Engineer: How does a small helical binder grip a surface that mixes charged side chains, exposed backbone and only a few nonpolar patches? The target is a NIPSNAP domain-containing protein from Actinomycetes, and the binder has 86 residues.

Target sequence: MIYELREYVAHDHTTDRVHDRFQKATIPLFERHGLELMGFWVDAGDPRRIVYLLRFEDEQAQRRAWEGFQKDPEWKDAKQTSETDGPIVAEMSSRNLLEVPYWPSSDTGGTR

Starting binder: SDELSEEEKALMREIAEEVVRLYLKEQGLPVDPKRVAAYKATLLRNLRNPSKQNLAEMFDLDSPDQVIAFLRKAYKEYLEEQAKKR

Analyst: It has to match each part separately. The target offers a helical stretch with E67, Q70, K76 and K79, a loop around G86 and P87, and strands carrying R6, Y8 and A90 to M92. Every structure and outcome here is predicted by a model, and none is measured. Each mutant is compared with the reference, meaning the best design so far.

Engineer: What does L29M/Y39W do, with changes in a binder loop and in helix 2?

Analyst: The modelled interface improves, and this mutant becomes the reference. Y39 hydrogen-bonds to the target's E83 and rests on G86 and P87. W39 gives up the hydrogen bond but packs against all three, and the binder's T42 now meets P87. A broad indole plausibly suits the flat surface of a glycine and a proline. M29 only grazes Q80 and E83, where L29 has no stable contact. Since the changes come together, neither can take sole credit.

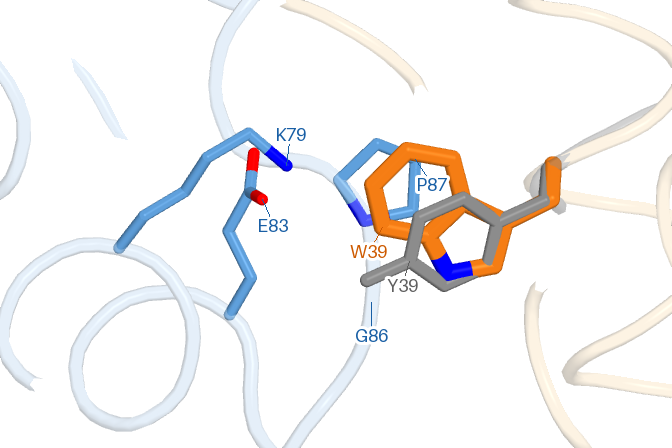
Y39W beside target K79, E83, G86 and P87, with the old side chain gray, the new one orange and target residues blue. Only one of the repeated predictions is pictured each time, with dashes for its possible hydrogen bonds; the text counts only contacts that most of the models share.

Engineer: And D60V, in the loop after helix 3?

Analyst: The prediction is essentially unchanged, so the reference stays. D60 hydrogen-bonds through its backbone to the target's K76 and lies against K79, while V60 simply packs against both lysines. Their long hydrocarbon stems can accommodate a nonpolar neighbor, which may offset the lost bond.

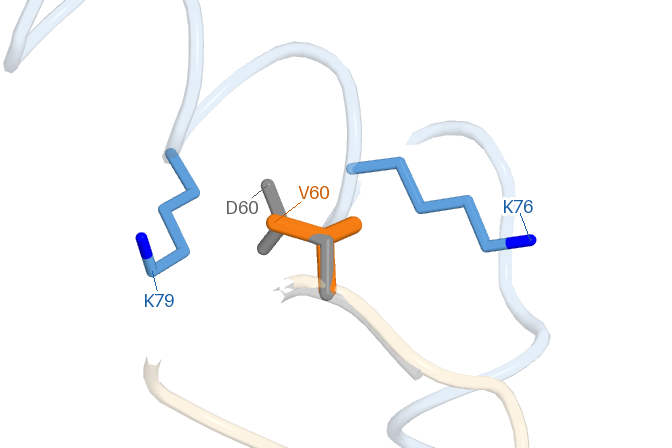
D60V with target K76 and K79.

Engineer: What about Y23L/M58A, in helices 1 and 3?

Analyst: It is strongly disfavored by the calculation. In the reference, Y23 and the backbone of M58 both hydrogen-bond to the target's K79. The mutant cannot be placed reliably, so its contacts are unknown. Leucine lacks the tyrosine hydroxyl, and alanine keeps the backbone but removes bulk that may support the binder's fold. Either change, or both, could be responsible.

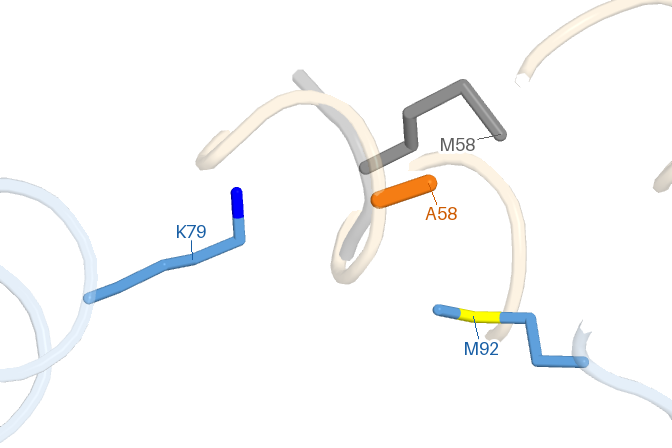
M58A with target K79 and M92.

Engineer: How does Q53H in helix 3 fare?

Analyst: The predicted effect is negative. Q53 lies against the target's W66 and hydrogen-bonds to Q70, whereas H53 merely brushes Q70. The backbone of the binder's L61 also loses its bond to Q70. A shorter, stiffer imidazole apparently cannot reproduce the reach of glutamine's amide.

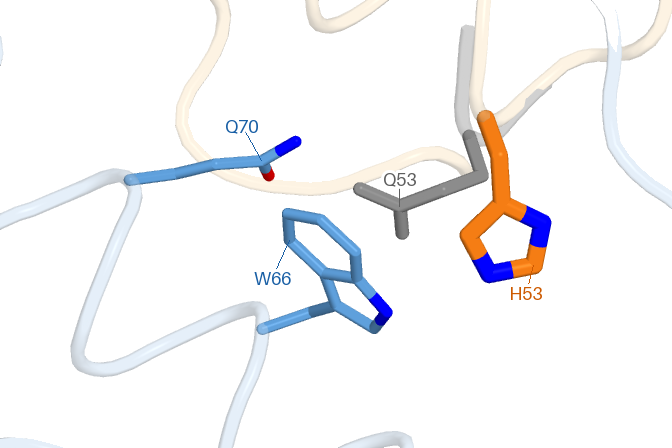
Q53H with target W66 and Q70.

Engineer: And Q53W at the same position?

Analyst: The modelled interface deteriorates sharply. W53 leaves W66 and Q70 for the target's M92 and S94, and the binder shifts. Its N54 gains a bond to the M92 backbone, and its E57 picks up R21 and K79. However, Y23 loses K79, A38 loses P87, and N46 loses the A90 backbone. I infer that neither ring fits the niche glutamine occupies, and that the new contacts do not repay the disruption.

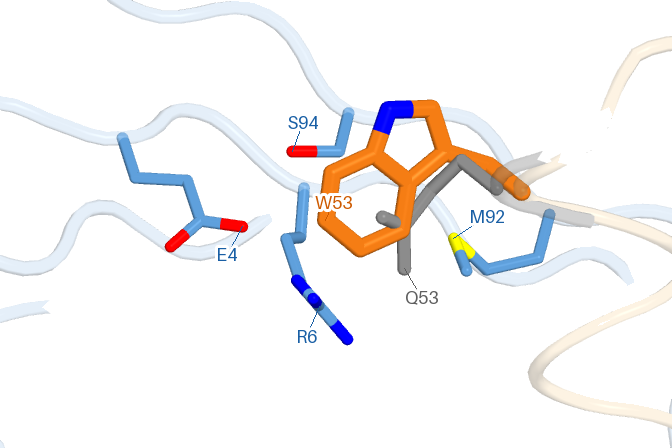
Q53W, with the old binder laid onto the new pose, near target E4, R6, M92 and S94.

Engineer: What happens with W39M in helix 2?

Analyst: It is predicted to impair binding severely. Tryptophan covers the target's E83, G86 and P87, but with methionine the model finds no dependable arrangement for the complex. Hydrophobicity alone seems insufficient here, perhaps because a thin, flexible chain offers no flat face to the loop.

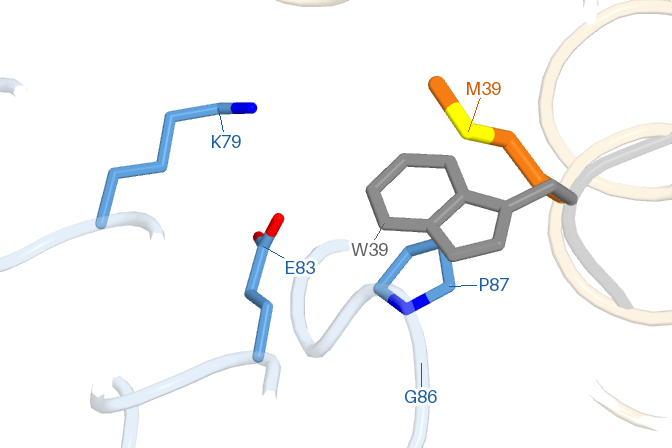
W39M with target K79, E83, G86 and P87.

Engineer: What does N46Y do, further along that helix?

Analyst: The calculation shows no real difference, and the change is not kept. N46 hydrogen-bonds to the target backbone at A90 and M92, a natural role for an amide beside a strand. Y46 packs on A90 and E91 instead, while the binder's A38 loses P87 and Q53 loses W66 and Q70. The ring may compensate, but the contacts do not fully explain why those losses cost so little.

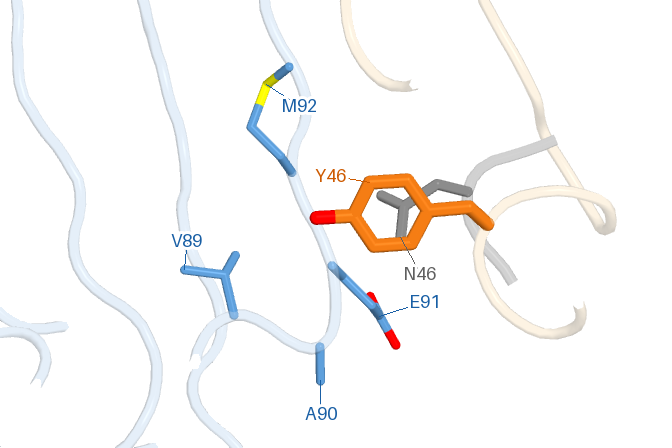
N46Y with target V89, A90, E91 and M92.

Engineer: And its neighbor, R45A?

Analyst: Predicted binding stays about level, so the reference stands. R45 packs against the target's A90 and E91 and forms a salt bridge with E91, while A45 hardly reaches A90. The ion pair appears dispensable, possibly because water competes for both charges and alanine suits a helix well.

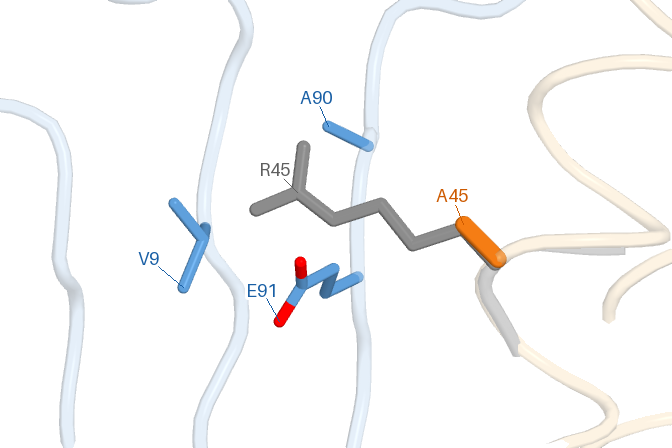
R45A with target V9, A90 and E91.

Engineer: How about W39F?

Analyst: This mutant is disfavored by the calculation. F39 keeps tryptophan's packing on the target's G86 and P87 but misses E83, and the binder's A38 slips off P87. The loss is milder than with methionine, which suggests that an aromatic face matters and that the larger one covers this loop better.

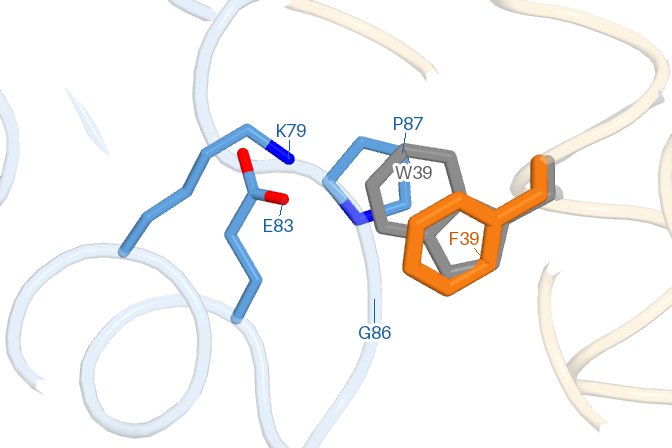
W39F with target K79, E83, G86 and P87.

Engineer: What comes of R48H, also in helix 2?

Analyst: The predicted effect is neutral, and the change is dropped. R48 only skims the target's E91, and H48 makes no lasting contact, although the binder's N46 now packs against E91. Position 48 seems to sit at the fringe, with little to lose.

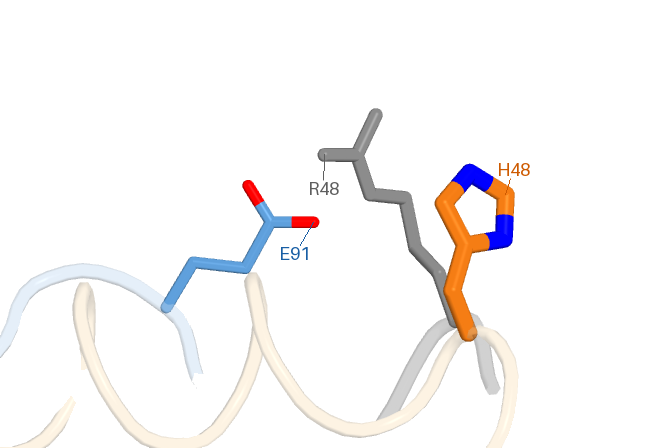
R48H with target E91.

Engineer: And S63N, in the loop after helix 3?

Analyst: It is predicted to improve binding, and it joins L29M/Y39W in the reference. S63 just rests against the target's E67. N63 keeps that contact and adds a hydrogen bond. Asparagine reaches further than serine, and its amide can donate to a carboxylate, which probably accounts for the gain.

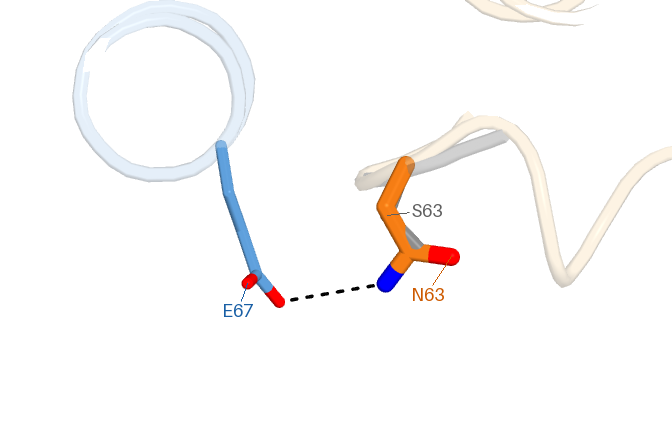
S63N with target E67.

Engineer: What does N54D do in helix 3?

Analyst: The modelled interface deteriorates. N54 hydrogen-bonds to the target's R6 and packs on M92. D54 keeps the packing, forms a salt bridge with R6 and adds a bond to S94, while the binder's E57 settles against Y8. Those contacts look like gains and do not explain the result. One possibility is the cost of stripping water from a second carboxylate close to E57, which already pairs with R6.

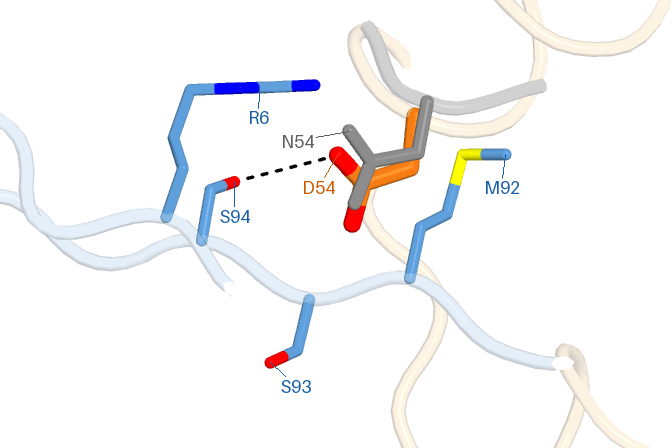
N54D with target R6, M92, S93 and S94.

Engineer: What about R45D, back in helix 2?

Analyst: The predicted effect is strongly negative. Arginine's packing and salt bridge with the target's E91 disappear, and D45 has only a glancing contact with A90. Alanine loses the same interactions without penalty, so the harm probably comes from aspartate itself. It puts a negative charge near E91 and is also a poor helix former.

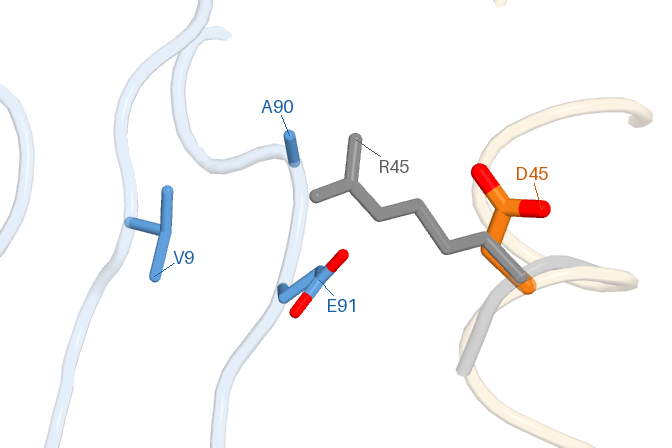
R45D with target V9, A90 and E91.

Engineer: And D60E in the loop?

Analyst: The calculation rates it about the same, so it is not adopted. In the current reference, D60 has its backbone bond to the target's K76, packs on K79 and also forms a salt bridge with that lysine. E60 preserves all three, and the binder's Q27 gains a hydrogen bond to Q80. The flexible lysine can presumably meet either length of acid.

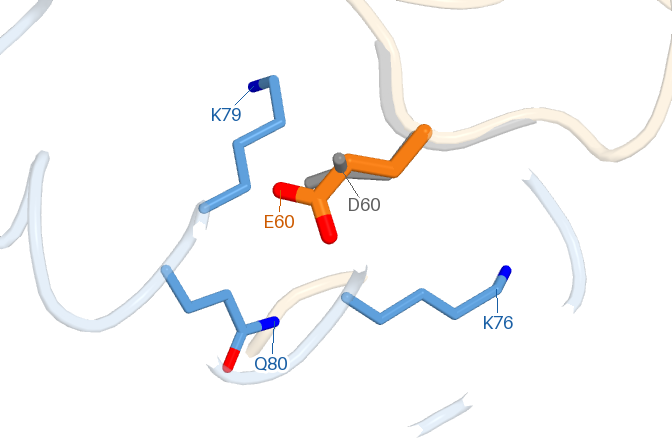
D60E with target K76, K79 and Q80.

Engineer: How does Y23E/A38M turn out, in helices 1 and 2?

Analyst: The calculation disfavors it heavily. Y23's bond to the target's K79 is gone, and E23 finds no steady partner despite its complementary charge. A38 sits against P87, whereas the larger M38 only grazes D85, G86 and P87. The binder's D60 also switches its salt bridge from K79 to K76. Both mutants that replace Y23 fare badly, which points to the tyrosine, but each carries a second change, so that remains an inference.

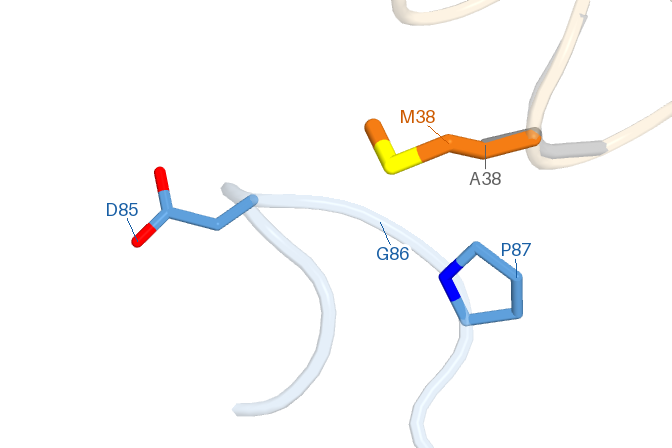
A38M with target D85, G86 and P87.

Engineer: What is the result for D60S?

Analyst: The modelled interface improves, making this mutant the reference. S60 keeps the backbone bond to the target's K76 and replaces aspartate's packing and salt bridge at K79 with a hydrogen bond. The L61 backbone loses its bond to Q70. With valine and glutamate both neutral in effect, this position evidently needs no charge. A small hydroxyl may engage K79 at a lower cost in shed water, though the contacts alone do not establish that.

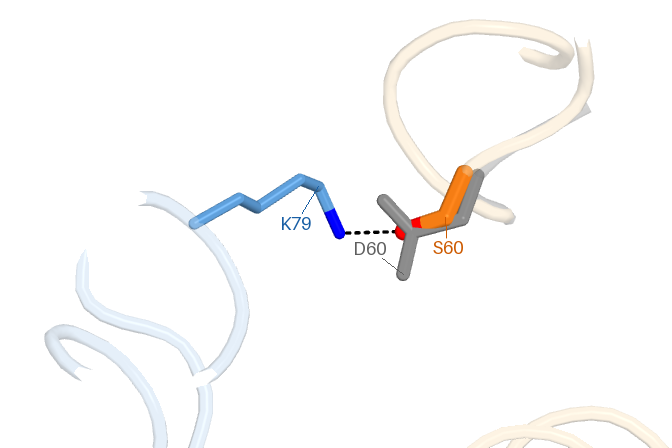
D60S with target K79.

Engineer: Which design is best overall?

Analyst: The one carrying L29M/Y39W/D60S/S63N. It is predicted to bind far better than the start, and its interface is modelled with confidence.

Final binder: SDELSEEEKALMREIAEEVVRLYLKEQGMPVDPKRVAAWKATLLRNLRNPSKQNLAEMFSLDNPDQVIAFLRKAYKEYLEEQAKKR

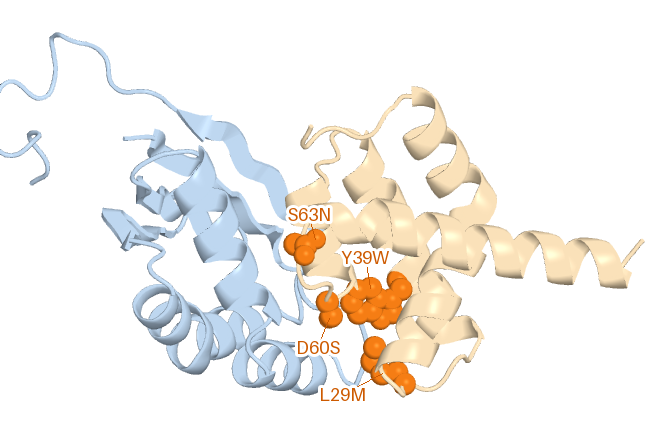
The whole final complex, with the target pale blue, the binder pale orange and side chains that differ from the start as orange spheres.

Engineer: So what does this target want from a binder?

Analyst: The predictions favor a large aromatic at binder position 39, best of all tryptophan among those tried, spread over the target's E83, G86 and P87. Beside it, A38 and T42 rest on P87.

Elsewhere they favor neutral hydrogen-bonding side chains: glutamine at 53 for the target's W66 and Q70, asparagine at 54 for R6, serine at 60 for K79, and asparagine at 63 for E67. Y23 and M58, which also hold K79, are safest retained, though neither is tested alone. The binder's E57 pairs with R6 and D62 with K76, but their importance is untested. Positions 45, 46 and 48 tolerate some substitution.

The calculations argue against rings at 53, smaller or flexible replacements for W39, and aspartate at 45 or 54. On this surface, an added salt bridge does not by itself mean better predicted binding.